# Substitutions in a three-part site: a helical minibinder on a DUF3237 domain protein

A tyrosine on one of the target's helices is the most distinctive feature of this site, and much of the binder gathers round it. The target is a DUF3237 domain-containing protein from Deinococcus; the binder is a 65-residue helical minibinder.

Target sequence: MSQPSATPSEHLPQLGSELLFQISLELDYSGVQNIGAIPAGGRTVVPVSGGHFEGPRLRGQVLPGADWVLWRPDGAMLIDVRLALRTDDGATIAVVYTGLAYGKTEGAMTQFRNRQAVPDTDIYIRTAPRFETSDPRYDWLNRVLAVGHGYRNAEASGYRVFEIL
Starting binder sequence: SSPLTKYLGQFPNLEEMKDAAKEMLEDSKAKGDASPKTVDKAIKAVENADNQDDVITLMLVHFFI

That tyrosine is the target's Tyr29. In the starting design, the binder's Thr38, Ala42 and Ala45 (helix 3) and Val61 and His62 (helix 4) all rest against it. Beside it, the target's Asn34 takes hydrogen bonds from the binder's Asp54 and Thr57. Further along lies a nonpolar patch of Leu27, Val69, Trp71 and Met77, which holds the binder's Ile65. Target Met109, Arg113 and Arg115 meet helices 1 and 2.

The structures and the binding outcomes here are all computer predictions; nothing has been measured. Each variant is compared with the baseline, the best design so far, which changes only when a variant is predicted to do better.

1. The Y7K+D27E variant alters two helical positions. Tyr7 packs against target Met109 and Arg113 and hydrogen-bonds to Arg113; Asp27 lies against target Arg115. Pick the right word for its binding: stronger or weaker? Neither; the prediction is about equal, and the baseline stays. Lys7 and Glu27 both lack steady target contacts, and the binder shifts. Phe63 now reaches Arg115 and Phe64 reaches Arg113, which may offset the losses.

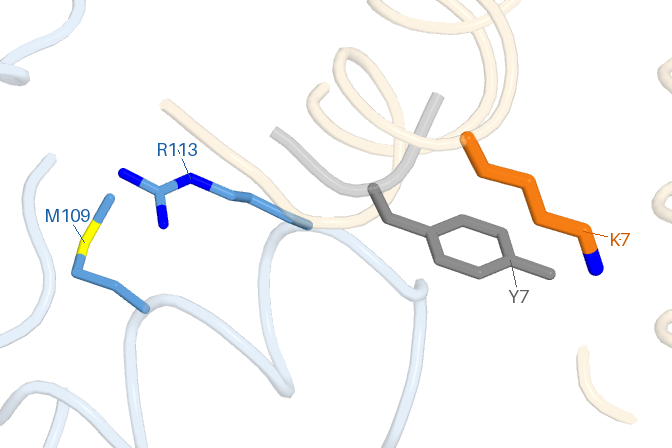
Close-up of Y7K with target Met109 and Arg113; the old side chain is gray, the new one orange and the target's residues blue. Here and below, any dashes link polar atoms that lie close in one sampled model; the text follows the consensus of the predictions, so the two can differ.

2. L4A+D27E+F63E trims Leu4, which packs on target Met109, changes Asp27 beside Arg115 again, and replaces Phe63, whose backbone hydrogen-bonds to Arg152. Does this leave the binder's affinity intact? No, predicted affinity drops by a large margin, and the baseline stays. The model gives no reliable placement, so there are no new contacts to read. The loss of nonpolar surface at 4 and 63 is a plausible cause, but the variant cannot separate the substitutions.

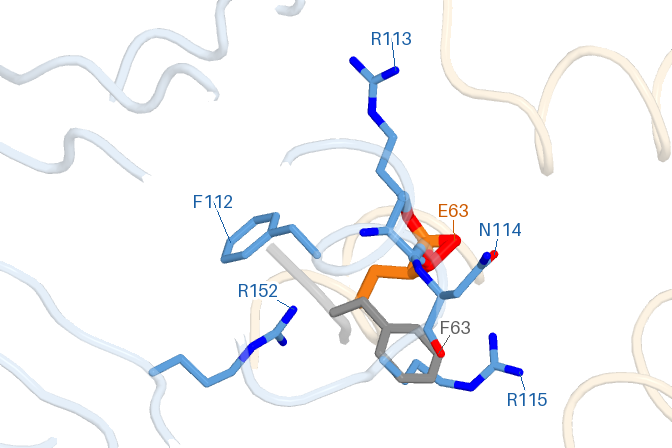
Close-up of F63E with target Phe112, Arg113, Asn114, Arg115 and Arg152.

3. D33N+T57V changes a loop residue without steady contacts and a helix 4 threonine that packs on target Asn34 and Thr44 and hydrogen-bonds to Asn34. If this variant were built, would it beat the baseline? Most likely, yes, according to the prediction, and it becomes the new baseline. Val57 keeps the packing but gives up the hydrogen bond, while Asn33 lightly touches Asp120, Asn153 and Ala154. Removing a negative charge near Asp120 may help, though the two substitutions are not tested apart.

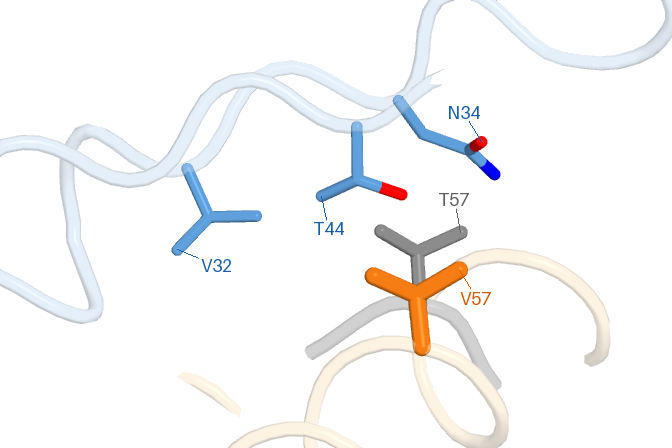
Close-up of T57V with target Val32, Asn34 and Thr44.

4. P3E+F11D places acids at two nonpolar positions. Pro3 packs on the target's Gly41, Trp71 and Pro73, and Phe11 on its Phe112 and Arg113. Could you be kind and say whether the binder now attaches better than before? No, it is predicted to attach less well, and the baseline stays. Neither new side chain keeps a steady contact. The likely reason is that small charged groups cannot replace the nonpolar packing, even with Arg113 close to position 11.

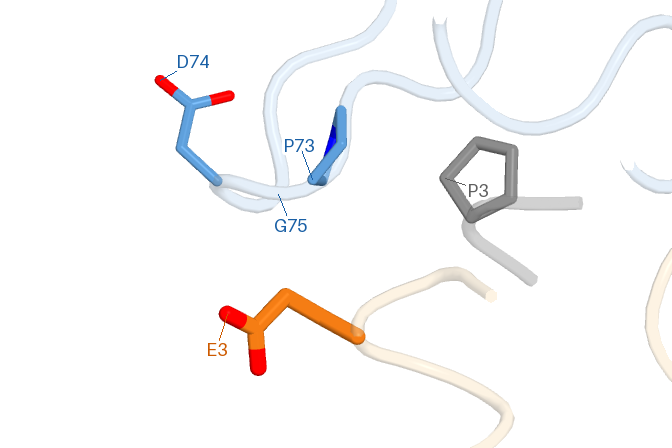
Close-up of P3E near target Pro73, Asp74 and Gly75, with the old binder laid onto the new pose.

5. D54Y acts alone, on the helix 4 aspartate that hydrogen-bonds to target Asn34. Comment on whether it favours or disfavours binding. It strongly disfavours binding in the prediction, and the baseline stays. No trustworthy pose emerges, so any new contacts are unknown. Tyrosine is much bulkier than aspartate and uncharged, and either difference could upset this spot.

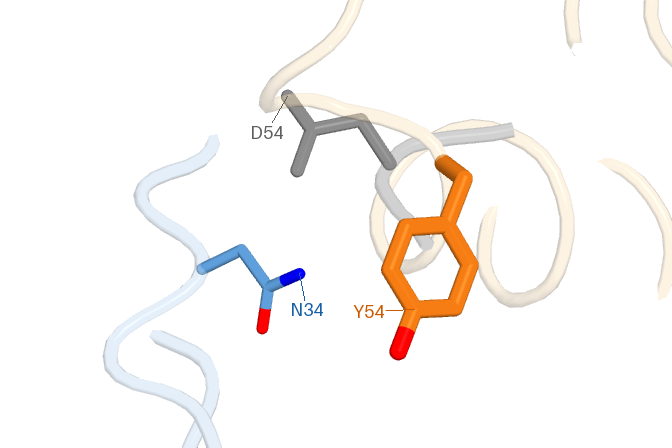
Close-up of D54Y near target Asn34, with the variant laid onto the earlier design's pose.

6. A45M is also a single substitution, at a small helix 3 residue resting on target Tyr29. Which direction does binding move? Sharply downward, by prediction, and the baseline stays. The modelled placement is too uncertain to yield contacts. Methionine is nonpolar like alanine but far larger, so crowding against Tyr29 is the likeliest explanation.

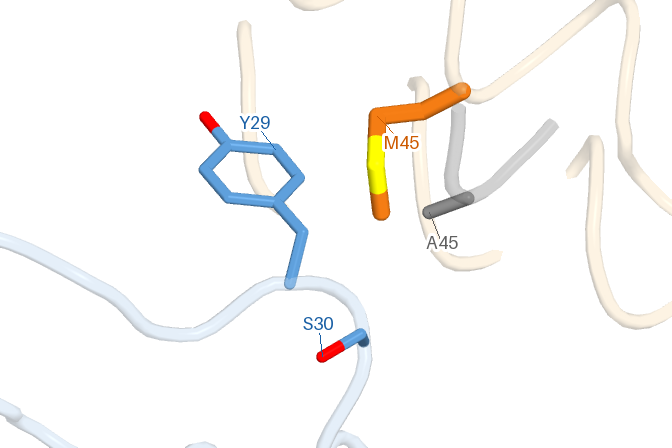
Close-up of A45M with target Tyr29 and Ser30.

7. I65V shortens a nonpolar side chain near the end of the binder, where Ile65 packs on target Leu27 and Met77. Is the variant's binding stronger or weaker? Stronger, the model predicts, and I65V joins the baseline. Val65 keeps both contacts, and its backbone gains a hydrogen bond to Arg152. The slightly smaller side chain may allow a closer fit while staying nonpolar.

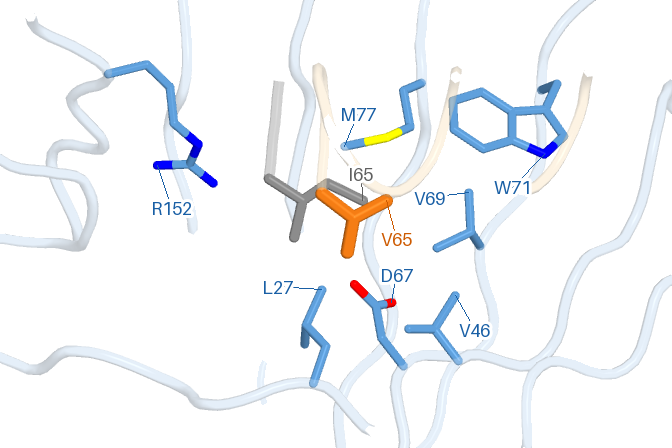
Close-up of I65V with target Leu27, Val46, Asp67, Val69, Trp71, Met77 and Arg152.

8. A42I+D53N+D54L changes Ala42, which packs on target Tyr29; Asp53, which lightly touches Asn34; and Asp54, which hydrogen-bonds to Asn34. Is affinity left intact? No, it is predicted to drop severely, and the baseline stays. Again the pose is unreliable. Leucine's side chain cannot hydrogen-bond to Asn34, which may contribute, but three substitutions arrive together and the blame cannot be divided.

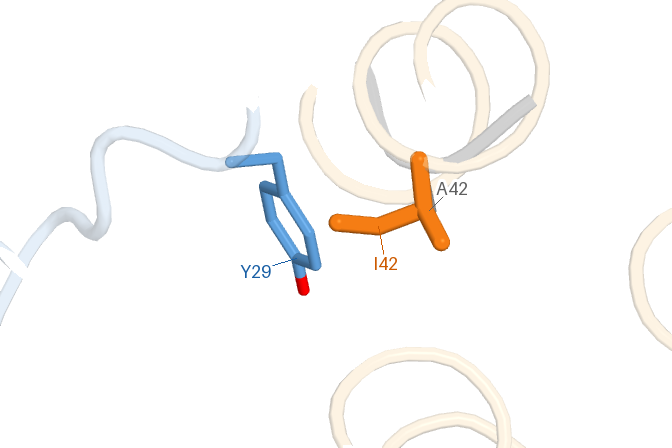
Close-up of A42I near target Tyr29, with the variant laid onto the earlier design's pose.

9. A42L+F63R enlarges the alanine on Tyr29 and puts a positive charge where Phe63 packs on target Phe112. Would this variant, if built, beat the baseline? Probably not; it is expected to fall short, and the baseline stays. Leu42 still packs on Tyr29. Arg63 packs on Val118, hydrogen-bonds to the backbone of Pro119 and forms a salt bridge with Asp120, while Phe64 trades Trp71 for Tyr102. Losing aromatic contacts with Phe112 and Trp71 may outweigh those polar gains.

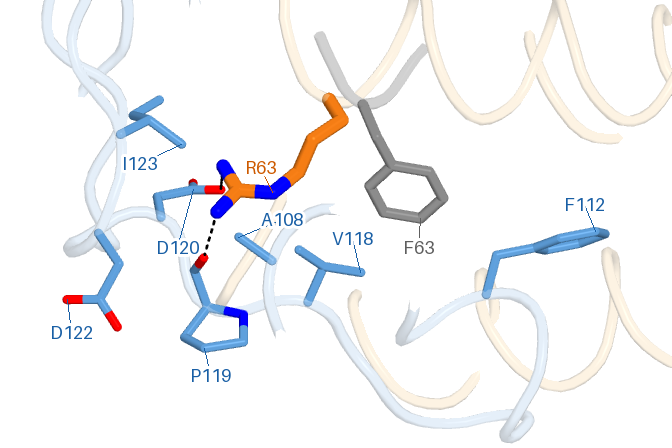
Close-up of F63R with target Ala108, Phe112, Val118, Pro119, Asp120, Asp122 and Ile123.

10. E23F+A42L replaces a helix 2 glutamate that lightly touches target Arg115, and again enlarges Ala42 against Tyr29. Does the binder attach better than before? No, it is predicted to attach far less well, and the baseline stays. Yet Phe23 packs on Arg115 and Leu42 on Tyr29, so the listed contacts do not explain the size of the drop. Losing a negative charge beside Arg115 is one possible factor.

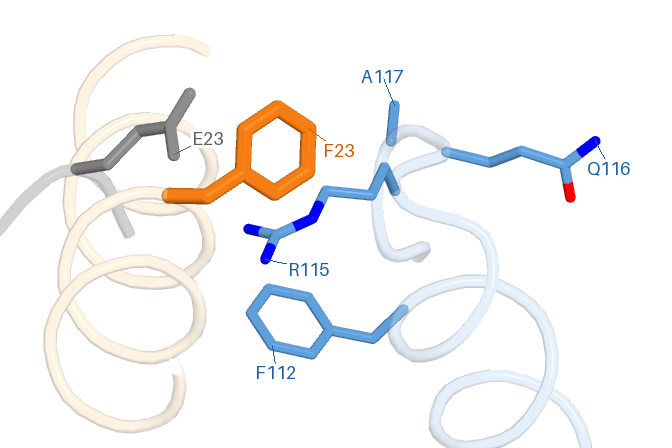
Close-up of E23F with target Phe112, Arg115, Gln116 and Ala117.

11. A42I+D53E pairs a larger nonpolar residue on Tyr29 with a longer acid at position 53, where Asp53 only brushes target Asn34. Does this favour or disfavour binding? It disfavours binding, the model suggests, and the baseline stays. Ile42 still packs on Tyr29 and Glu53 lightly touches Asn34 and Gly36, but the binder shifts and Thr38 loses Tyr29. The added bulk at 42 may drive that shift, though D53E is present too.

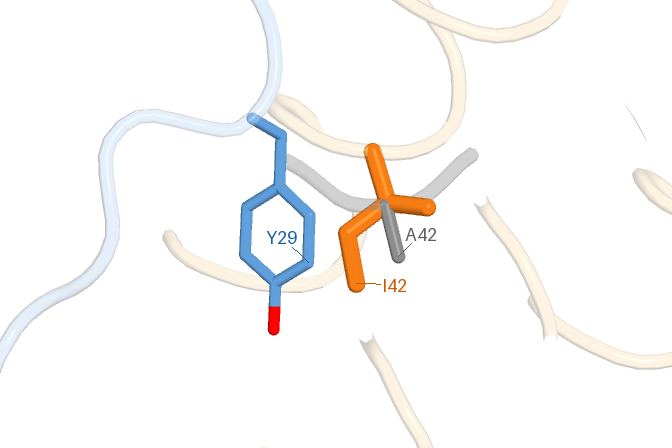
Close-up of A42I with target Tyr29.

12. G32Y+K41R alters a loop glycine that brushes target Ala154 and a helix 3 lysine that brushes Tyr29. Which direction does binding move? Nowhere; it is predicted to stay flat, and the baseline stays. Tyr32 packs on Val118 and Pro119 and hydrogen-bonds to the backbone of Pro119 and Thr121. Arg41 lightly touches Glu26, Leu27 and Tyr29. Elsewhere, Pro3 meets the target's Gly42, and the backbones of Lys6 and Gln10 bond to Arg113 and Arg115. The contacts do not show why so many additions bring no gain.

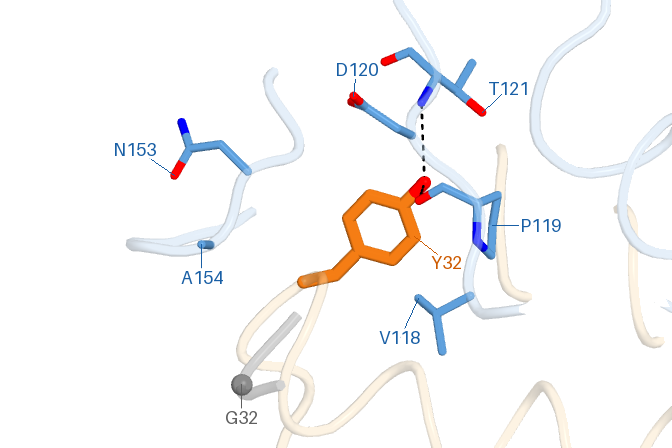
Close-up of G32Y near target Val118, Pro119, Asp120, Thr121, Asn153 and Ala154, with the old binder laid onto the new pose.

13. S28Q+A42V changes a helix 2 serine with no steady target contact and the alanine on Tyr29. Stronger or weaker? Stronger, by prediction, and both substitutions enter the baseline. Gln28 still has no steady contact, and Val42 packs on Tyr29. The pose shifts: Ser35 gains a backbone-to-backbone hydrogen bond with Ala154, while Phe64 leaves Met77. Valine may add nonpolar surface with less bulk than leucine or isoleucine, but S28Q could also contribute.

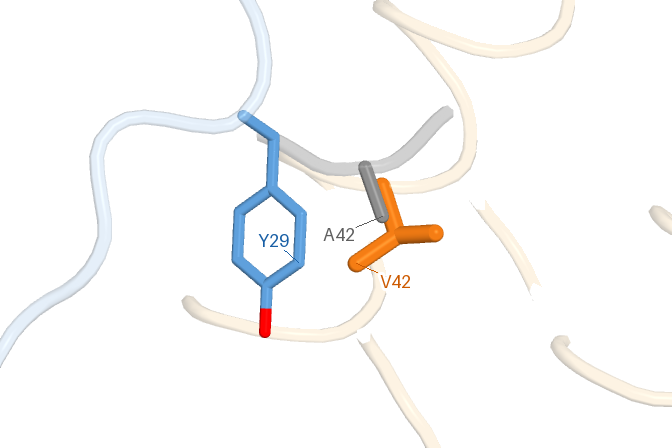
Close-up of A42V with target Tyr29.

14. Y7L+V65D changes Tyr7, which now lacks steady target contact, and Val65, which packs on target Leu27, Val69, Trp71 and Met77 while its backbone bonds to Arg152. Does affinity survive intact? No, a large drop is predicted, and the baseline stays. No dependable pose remains. A negative charge suits that nonpolar patch poorly, which makes V65D the likelier culprit, though not a proven one.

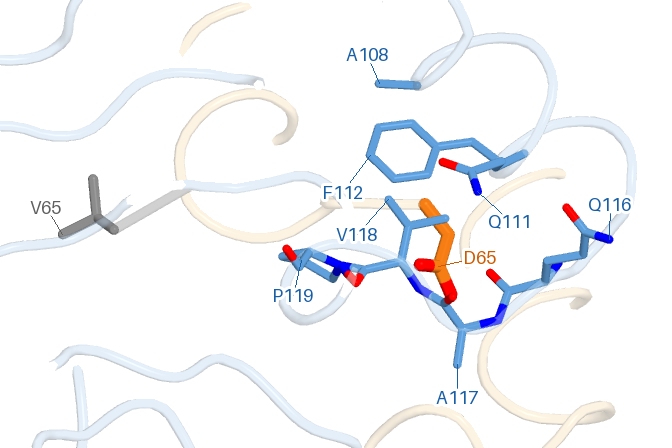
Close-up of V65D near target Ala108, Gln111, Phe112, Gln116, Ala117, Val118 and Pro119, with the variant laid onto the earlier design's pose.

15. T38K+L60F changes two packing residues: Thr38 on target Tyr29 and Leu60 on target Trp71. Would the variant beat the baseline if built? Probably not; the prediction has them about even, and the baseline stays. Lys38 and Phe60 keep those partners, and Val61 gains Val32. However, Lys38 also brings its positive charge near Arg115, a repulsion that may cancel any benefit.

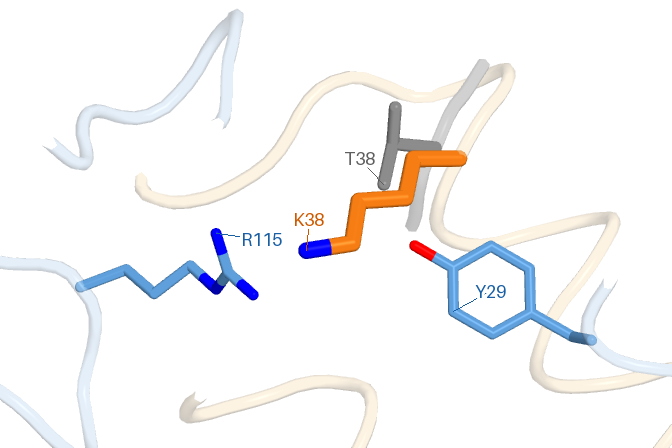
Close-up of T38K with target Tyr29 and Arg115.

16. Y7G+D54S removes the side chain at 7, which has no steady target contact, and shortens Asp54, which hydrogen-bonds to target Asn34. Is attachment better than before? No, it is predicted to be worse, and the baseline stays. Ser54 has no steady contact. The pose shifts, bringing Leu4 to Trp71, Leu8 to Arg113 and Phe11 to Arg115, while Val65 loses Trp71. Serine is polar but shorter and uncharged, so it may not replace aspartate here.

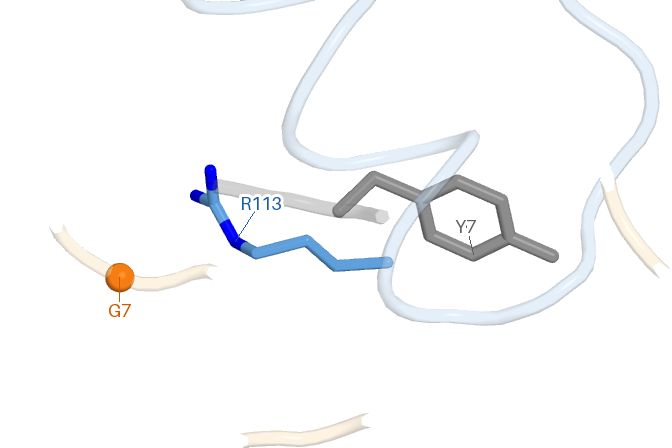
Close-up of Y7G near target Arg113, with the old binder laid onto the new pose.

17. P3E+T38L+L60M changes Pro3 on target Met109, Thr38 on Tyr29 and Leu60 on Trp71. Does the combination favour or disfavour binding? It favours binding, the model predicts, and all three substitutions enter the baseline. Leu38 packs on both Tyr29 and Arg115, Met60 stays on Trp71, and Glu3 merely brushes Glu106. The side chains of Gln28 and Lys41 now hydrogen-bond to the backbones of Arg113 and Leu27, and Ser35 packs on Glu155. Leucine's larger nonpolar surface may help, but the three are not separated.

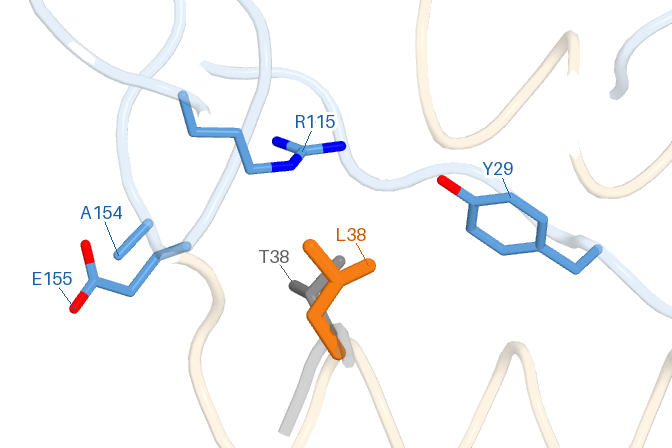
Close-up of T38L with target Tyr29, Arg115, Ala154 and Glu155.

18. G32S+V57S+F64M changes Gly32, which brushes target Ala154; Val57, which packs on Asn34 and Thr44; and Phe64, which packs on Trp71, Met109 and Arg113. Which direction does binding move? Downward, by prediction, and the baseline stays. Ser32 packs on Asn114. Ser57 hydrogen-bonds to Asn34 but loses Thr44, and Met64 loses Arg113. Asn33 gains bonds to the backbones of Asn114 and Arg115, while Lys41 and Asp54 lose theirs to Leu27 and Asn34. Reduced nonpolar and aromatic surface may cost more than the new polar contacts return.

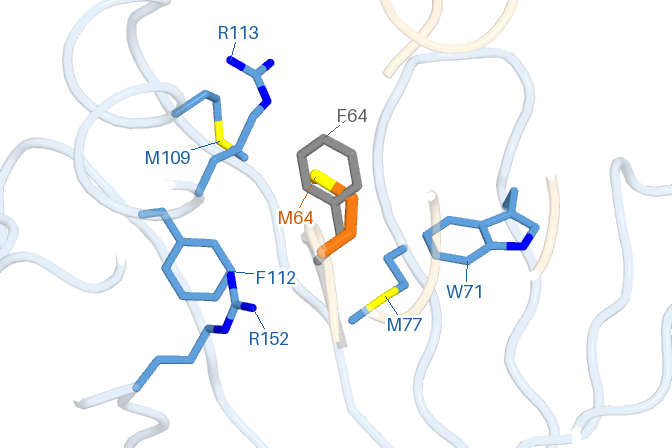
Close-up of F64M with target Trp71, Met77, Met109, Phe112, Arg113 and Arg152.

The overall best is therefore the variant from paragraph 17, which carries P3E+S28Q+D33N+T38L+A42V+T57V+L60M+I65V and is predicted to bind far better than the starting design.

Final binder sequence: SSELTKYLGQFPNLEEMKDAAKEMLEDQKAKGNASPKLVDKVIKAVENADNQDDVIVLMMVHFFV

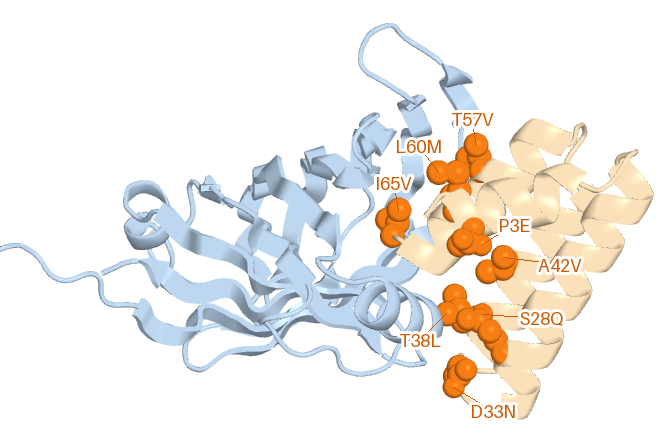
The whole final complex, with the target pale blue, the binder pale orange and the side chains that differ from the start shown as orange spheres.

What does this target want from a binder? Around Tyr29, the predictions favor compact nonpolar side chains: alanine at 45, where methionine fails alone, and valine at 42, where leucine and isoleucine appear only in losing combinations. Leucine at 38 arrives with a gain, whereas lysine there breaks even. Facing Asn34, aspartate at 54 looks hard to replace: tyrosine fails alone, and leucine and serine fail in company. Valine at 57 appears in a winning pair, and serine there in a losing trio.

The patch around Leu27, Trp71 and Met77 favors valine at 65 and a nonpolar residue at 60; an acid at 65 is best avoided. Phenylalanines at 63 and 64 also seem worth keeping, though their replacements were never tested alone. Near Arg113, Arg115 and Arg152, added positive charge offers no predicted gain. Position 3 stays unsettled, since glutamate there appears in both a losing and a winning combination. Above all, a longer list of contacts does not guarantee a better prediction.